# Designing a nanobody against a Rhizobiaceae acylphosphatase

This site on an acylphosphatase from Rhizobiaceae confronts a binder with mixed chemistry. Its helices display nonpolar side chains alongside arginines and a histidine, and an adjoining loop offers both side chains and polar backbone. A binder has to cover the nonpolar surface while compensating any polar groups that it cuts off from water.

Every structure and change in binding described here is a computed prediction, not a measurement.

Target sequence: MTAKADQMTVGFTFSGRLEPQGFVAFAEHRAARLSLGLTIASCDRDRCRLTLSGPEALIDAFEMAVSLGPYDSIVLDVSRFQTDEDLPAKAAS

Starting nanobody: QLQLVESGGGLVQAGGSMRLSCAASRNINDFIKGWHRQAPGKQRELVAKIYKDGAKYADSVKGRFTISRDNTKNTVYLQMNSLKVEDTAVYYCAALYDSFEGPYWGQGTQVTVSS

In silico complex, binder last:
Amino acid sequence: MTAKADQMTVGFTFSGRLEPQGFVAFAEHRAARLSLGLTIASCDRDRCRLTLSGPEALIDAFEMAVSLGPYDSIVLDVSRFQTDEDLPAKAAS
Amino acid sequence: QLQLVESGGGLVQAGGSMRLSCAASRNINDFIKGWHRQAPGKQRELVAKIYKDGAKYADSVKGRFTISRDNTKNTVYLQMNSLKVEDTAVYYCAALYDSFEGPYWGQGTQVTVSS
């Protein structure tokens, strides 16, 4: 199957009114169930920064789940960033 | 599989009220349920969510909108009061079960607030 063909690593910043412990627990459980590699860079009451590795479709599913859940957090903004070196000059050009 | 169908949208004058409904095709008592909206040219954003007896709201709608549920009808509601032109958007119902079932989304219902 082609799940490997779309493997990627994506960084996220989830912003809003977060309960950090519950937010991280939700993210970890969801990533585990989707078989995504998850790394939490930081998480406080205003922001959670994390990276995910895996198939693009499952990463999209993770984002949608986190935007609605977890219960004790309100996510008001979601931004993605490239984790393969957020270089000022990208590697190819 | 879970189907969600929104209804109740339409045209309303600023200051007015409107109630949206979202009928689920099966029991969603243990789901996290919510409403998102997407205005033209903007990203979809959370409006309100409910789990059991607890509700949370986006700052822009707090005090004006109320999310509620009727478990006997598998239905989630969004009561929108004191509507503003900025509330104009397509409103989507969503439901998510913690063990990786979902999220499921409805097709959306248009809400248009005229000044």

Numbering runs sequentially along each chain and follows no antibody scheme. In the starting model, the nanobody's CDR2 meets the target loop from Gly69 to Val75, while CDR3 lies against the helices bearing Phe26, Arg30, Arg33, Met64 and Ala65. Target Leu68 is surrounded by binder Ile32, His36, Lys49 and Leu96. Each step mutates the parent, meaning the best design so far, and is compared with it.

## 1. A58W, F100Q, E101Q

Combining A58W in CDR2 with F100Q and E101Q in CDR3 is predicted to be harmful. In the parent, Phe100 rests against target Arg33, while Ala58 and Glu101 only graze target Leu76 and Arg30, respectively. The variant cannot be placed reliably, so its contacts are unknown and no single mutation can be blamed. The parent stays.

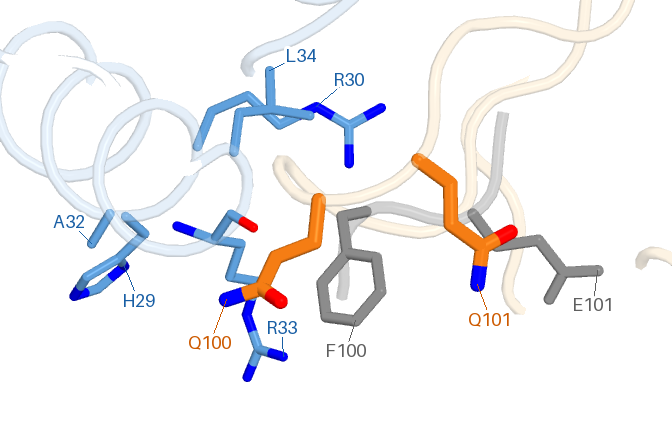
F100Q and E101Q on the parent's pose near target Arg30, Arg33 and Leu34, with old side chains gray, new ones orange and target residues blue. These views use one predicted model apiece and draw its polar contacts as dashes; only those that persist from model to model count as bonds in the text.

## 2. F100V

F100V alone is predicted to be harmless, scoring about level with the parent. The smaller valine still lies against target Arg33 and adds a backbone hydrogen bond to it, and binder Gly54 and Ala55 gain backbone hydrogen bonds to target Tyr71. An aromatic ring thus seems unnecessary at position 100, but the new bonds bring no net gain and the mutation is not kept.

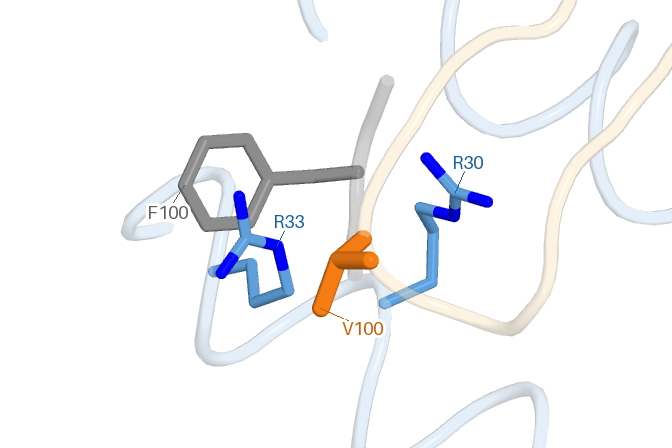
F100V beside target Arg30 and Arg33.

## 3. K49Y, K56Y, A94V

With K49Y and K56Y in CDR2 and A94V in CDR3, the nanobody is predicted to bind far worse. The parent's Lys49 donates hydrogen bonds to the backbone of target Leu68, Pro70 and Ser73. Its Lys56 leans on target Ile74, and its Ala94 hardly reaches target Leu68.

No dependable pose emerges, and the set is dropped. A tyrosine hydroxyl cannot serve several carbonyls as a lysine ammonium group can, which is a plausible cause, though the mutations are not separated here.

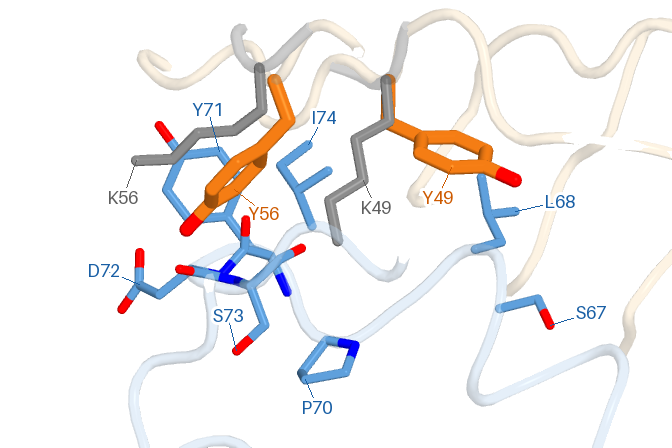
K49Y and K56Y on the parent's pose, with target Leu68, Pro70, Ser73 and Ile74.

## 4. K56G, D98P, F100R

K56G, D98P and F100R together are expected to reduce affinity and are not adopted. Glycine removes the CDR2 side chain that meets target Ile74. In CDR3, proline constrains the backbone where Asp98 skims target Phe26 and Arg30, and arginine brings positive charge to a position that contacts target Arg33. Any of these could hurt, but the variant's placement is too uncertain to tell.

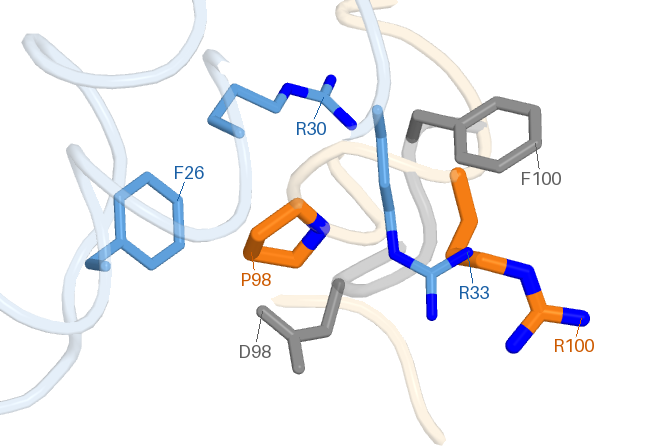
D98P and F100R on the parent's pose, with target Phe26, Arg30 and Arg33.

## 5. A95Q, L96M, E101R

The CDR3 mutations A95Q, L96M and E101R score below the parent, which is retained. Binder Leu96 normally sits among target Phe26, Ala65 and Leu68, whereas Ala95 and Glu101 make only glancing contact with target Leu68 and Arg30. The variant has no trustworthy pose. A poorer nonpolar fit at 96 or repulsion between binder Arg101 and target Arg30 is conceivable, but neither is isolated.

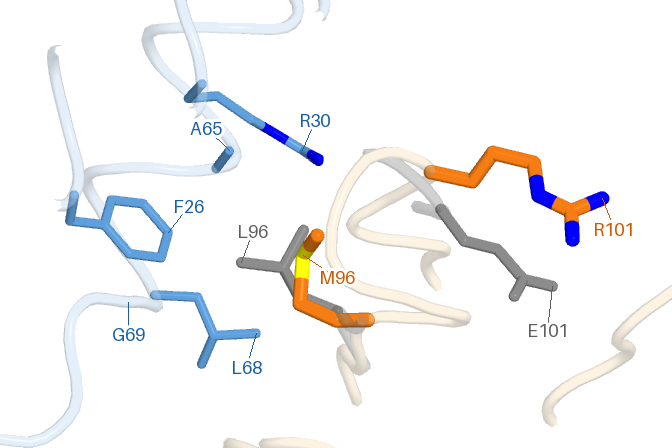
L96M and E101R on the parent's pose, with target Phe26, Arg30, Ala65 and Leu68.

## 6. G54Y, S99D, F100T

G54Y in CDR2, joined by S99D and F100T in CDR3, is predicted to be helpful. Where Ser99 only brushes target Arg30 and Arg33, Asp99 settles against target Phe26 and His29, hydrogen bonds to His29 and makes a backbone hydrogen bond to Arg33. Thr100 trades the phenylalanine's packing against target Arg33 for a backbone hydrogen bond. Binder Tyr54 finds no consistent partner, while Lys56 gains contact with target Ser73.

A carboxylate suits this histidine- and arginine-bearing helix, which may explain the gain, although the credit belongs to the set. All three mutations enter the new parent.

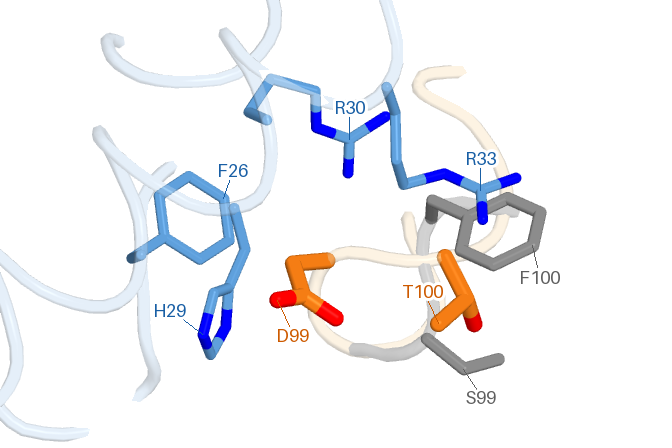
S99D and F100T with target Phe26, His29, Arg30 and Arg33, the old binder laid onto the new pose.

## 7. P103N

P103N in CDR3 is expected to hurt badly. The parent's Pro103 lies against target Met64 and Ala65, and the variant has no reliable pose. Asparagine offers a polar amide to a nonpolar patch and releases proline's restraint on the backbone, and either change could account for the loss. Proline stays.

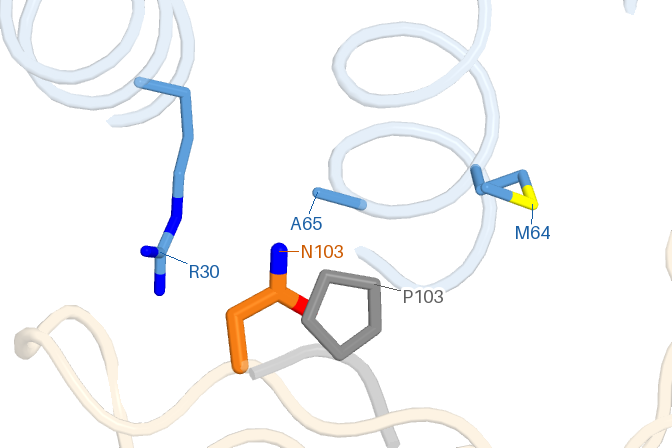
P103N near target Arg30, Met64 and Ala65.

## 8. P103W

P103W scores far below the parent and is discarded. Tryptophan has ample nonpolar surface to offer target Met64 and Ala65, yet the complex cannot be modelled with confidence. Together with the asparagine result, this suggests that proline's compact shape or rigidity matters more than hydrophobicity alone.

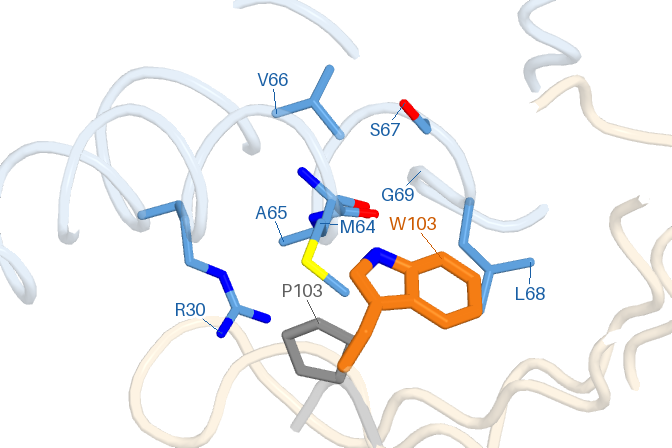
P103W on the parent's pose, with target Arg30, Met64, Ala65 and Leu68.

## 9. D99E

D99E is predicted to reduce affinity sharply, so aspartate is retained. The parent's Asp99 fits against target Phe26 and His29 and hydrogen bonds with His29 and Arg33. Glutamate keeps the charge and adds just one methylene, but yields no credible pose. Negative charge is evidently not sufficient, and the longer side chain may not fit this arrangement of CDR3.

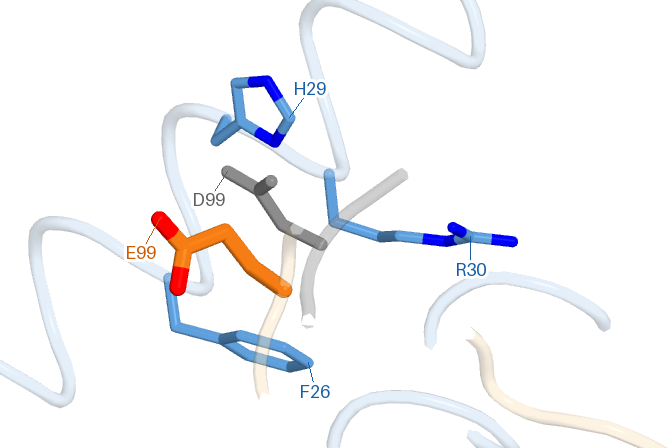
D99E beside target Phe26, His29 and Arg30.

## 10. A58Y, D98W, D99F

Introducing A58Y, D98W and D99F is predicted to be very harmful, and the parent stands. Binder Ala58 is at the fringe of target Ile74 and Leu76, Asp98 makes a backbone hydrogen bond to target Arg30, and Asp99 bonds to target His29. The new contacts are unresolved. Replacing two small acids with bulky rings beside a basic helix could cost both fit and attraction, though a role for A58Y cannot be excluded.

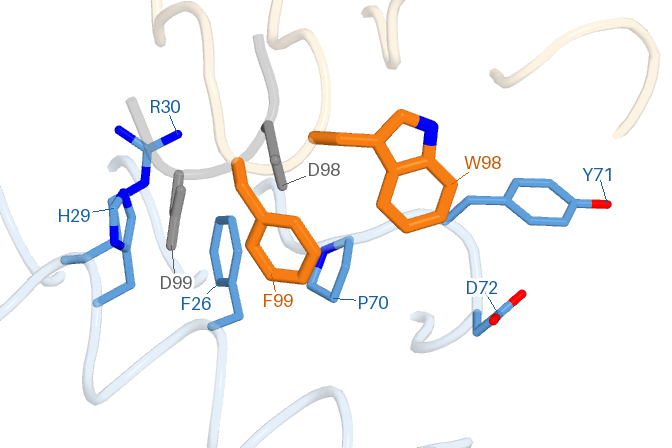
D98W and D99F with target Phe26, His29, Arg30 and Tyr71.

## 11. K49F

The CDR2 mutation K49F is predicted to make binding much worse and is not kept. Phenylalanine cannot replace the lysine's hydrogen bonds to the backbone of target Leu68, Pro70 and Ser73, and the variant finds no convincing placement. Carbonyls at the end of a helix are natural partners for an ammonium group, so losing that match is the likely cause. Losing Lys49 could likewise be enough to explain step 3.

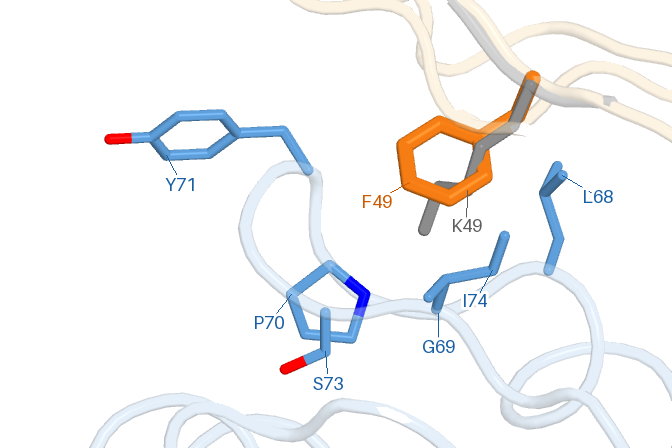
K49F on the parent's pose, with target Leu68, Gly69, Pro70 and Ser73.

## 12. P103Y

P103Y is expected to weaken binding greatly. The proline's contact with target Met64 and Ala65 again gives way to an uncertain pose. With an amide and two different aromatics all faring poorly, the simplest inference is that this part of CDR3 depends on a small, rigid residue. The parent is unchanged.

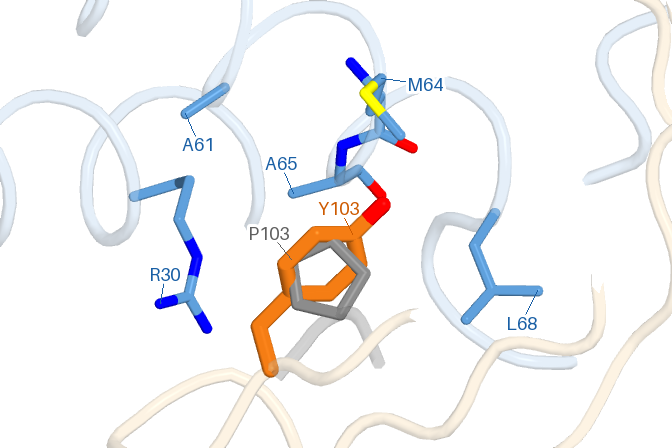
P103Y near target Ala61, Met64, Ala65 and Leu68.

## 13. K56R

K56R in CDR2 scores far below the parent, so lysine stays. Lys56 runs along target Asp72, Ser73 and Ile74, whereas Arg56 keeps only the Ile74 contact. The backbone hydrogen bond from binder Tyr57 to target Arg17 also disappears. Since the charge is conserved, shape is the likelier problem: the broad guanidinium group may sit poorly along the target loop and disturb its neighbour.

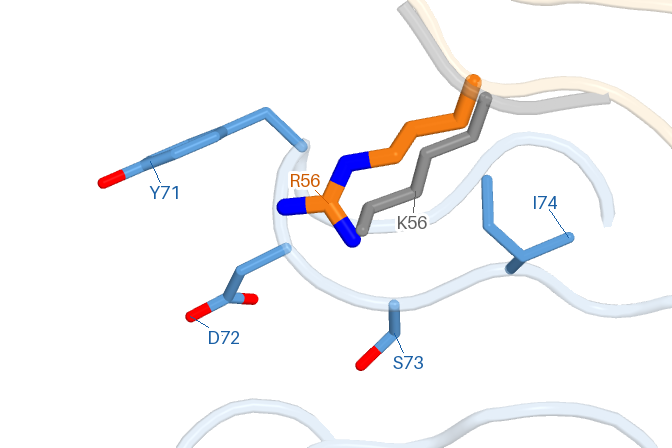
K56R alongside target Tyr71, Asp72, Ser73 and Ile74.

## 14. Y57F, L96N, P103Y

Y57F, L96N and P103Y are together predicted to be strongly harmful, and none is carried forward. In the parent, Tyr57 makes a backbone hydrogen bond to target Arg17, while Leu96 and Pro103 cover target Phe26, Met64, Ala65 and Leu68. The variant's pose is undetermined. P103Y causes a large predicted loss by itself, so little can be learned about the other two mutations.

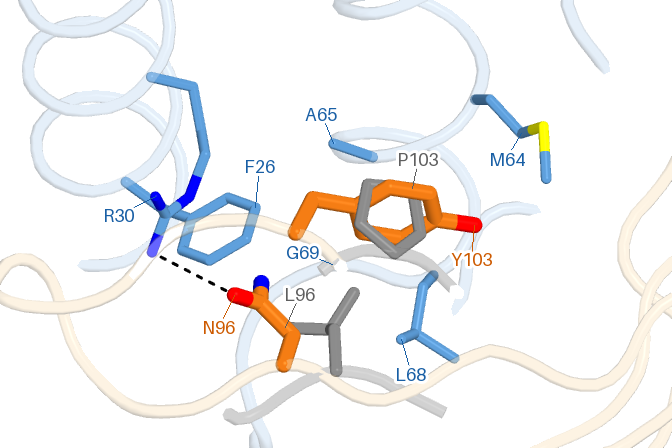
L96N and P103Y with target Phe26, Met64, Ala65 and Leu68.

## 15. Y54F

Y54F is expected to leave affinity about the same. Neither ring at this CDR2 position holds a lasting contact with the target, which is consistent with the hydroxyl contributing little in this parent. Tyrosine is retained.

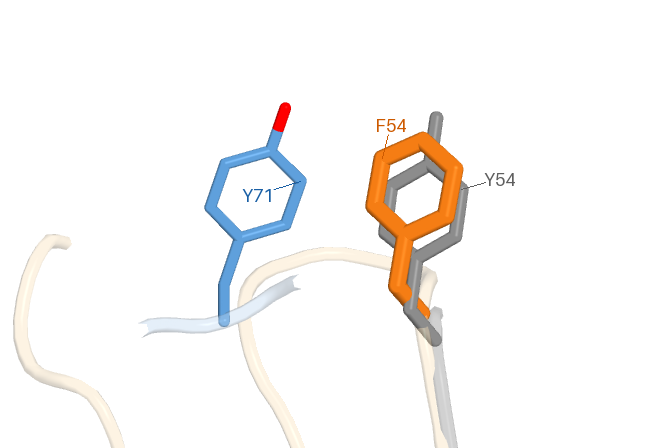
Y54F near target Tyr71.

## 16. E101I

E101I in CDR3 is expected to enhance affinity, and the variant becomes the parent. Glu101 scarcely meets target Arg30, but Ile101 forms a backbone hydrogen bond to it and rests against target Leu34. A branched nonpolar side chain plausibly suits that leucine better than a carboxylate does.

The interface also shifts elsewhere. Binder Tyr54 now contacts target Tyr71, and binder Asp98 touches and hydrogen bonds to target His29. Meanwhile binder Ile32 loses target Pro70 and Tyr71, and binder His36 loses target Leu68. The gain belongs to one mutation, but may arise partly through this rearrangement.

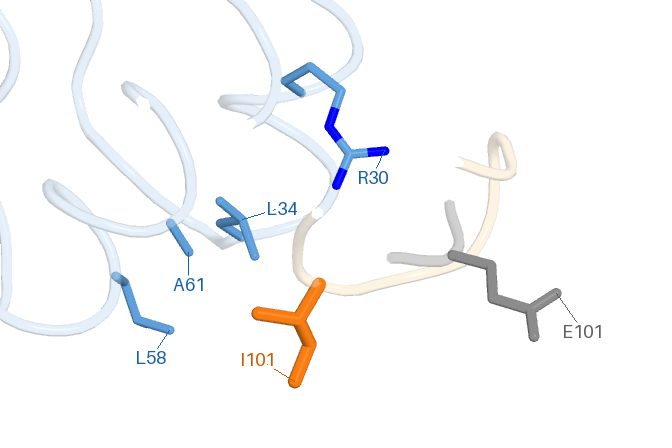
E101I with target Arg30, Leu34, Leu58 and Ala61, the old binder laid onto the new pose.

## 17. D99G

D99G is predicted to be harmless but no improvement, so it is not adopted. In this parent, Asp99 has only a marginal contact with target Arg33, as does the glycine replacing it. Framework Trp105 gains contact with target Met64. The contrast with step 9 may arise because binder Asp98 now engages target His29, or because removing a side chain is easier to accommodate than lengthening it.

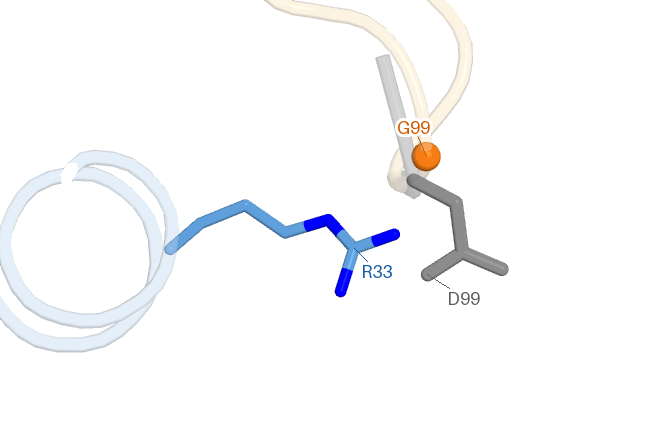
D99G beside target Arg33.

## 18. I101K

The I101K variant is predicted to bind worse, and isoleucine stays. Lys101 preserves both the backbone hydrogen bond to target Arg30 and the contact with target Leu34. Framework His36 and Trp105 even gain contacts with target Leu68 and Met64, so the contacts do not explain the loss. Since both lysine and glutamate score below isoleucine, placing a charge beside Leu34 may carry a cost.

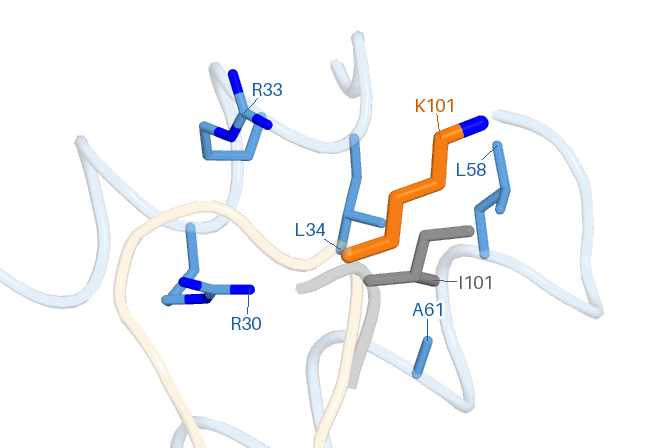
I101K with target Arg30, Arg33, Leu34 and Leu58.

## The resulting design

The best design is the one from step 16, carrying G54Y, S99D, F100T and E101I. It is predicted to bind far better than the starting nanobody, and its interface is modelled with moderate confidence.

Final sequence: QLQLVESGGGLVQAGGSMRLSCAASRNINDFIKGWHRQAPGKQRELVAKIYKDYAKYADSVKGRFTISRDNTKNTVYLQMNSLKVEDTAVYYCAALYDDTIGPYWGQGTQVTVSS

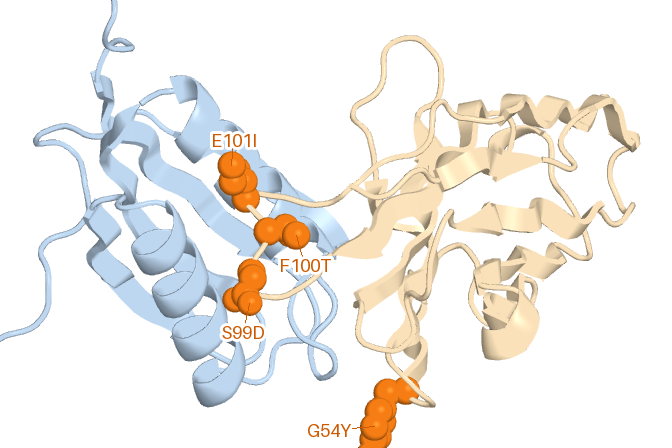
The whole final complex, with the target pale blue, the binder pale orange and side chains that differ from the start as orange spheres.

## What this target wants from a binder

Along the target loop, the predictions favor lysines at binder positions 49 and 56. In the final model, Lys49 hydrogen bonds to the backbone of target Leu68, Gly69, Pro70 and Ser73, and Lys56 follows target Asp72 to Ile74. Binder Tyr51 and Tyr54 meet target Tyr71. Target Arg17 forms a salt bridge with binder Asp59 but also lies near the like charge of binder Lys62, and neither binder position is tested.

Across the helices, the predictions favor nonpolar side chains of modest size: proline at 103 against target Met64 and Ala65, and isoleucine at 101 against target Leu34. Leucine at 96 covers target Phe26, Ala65 and Leu68, though it is never varied alone. Binder Asp98 supplies a polar partner for target His29, and positions 98, 100 and 101 make backbone hydrogen bonds to target Arg30.

The predictions argue against an aromatic residue at binder position 49, arginine at 56, asparagine or a large ring at 103, and a charged side chain at 101. Position 100 does not appear to need a ring, and position 99 seems best kept short. Even swaps that preserve charge, such as K56R and D99E, can bring large predicted losses, so side-chain length and shape deserve as much attention as charge.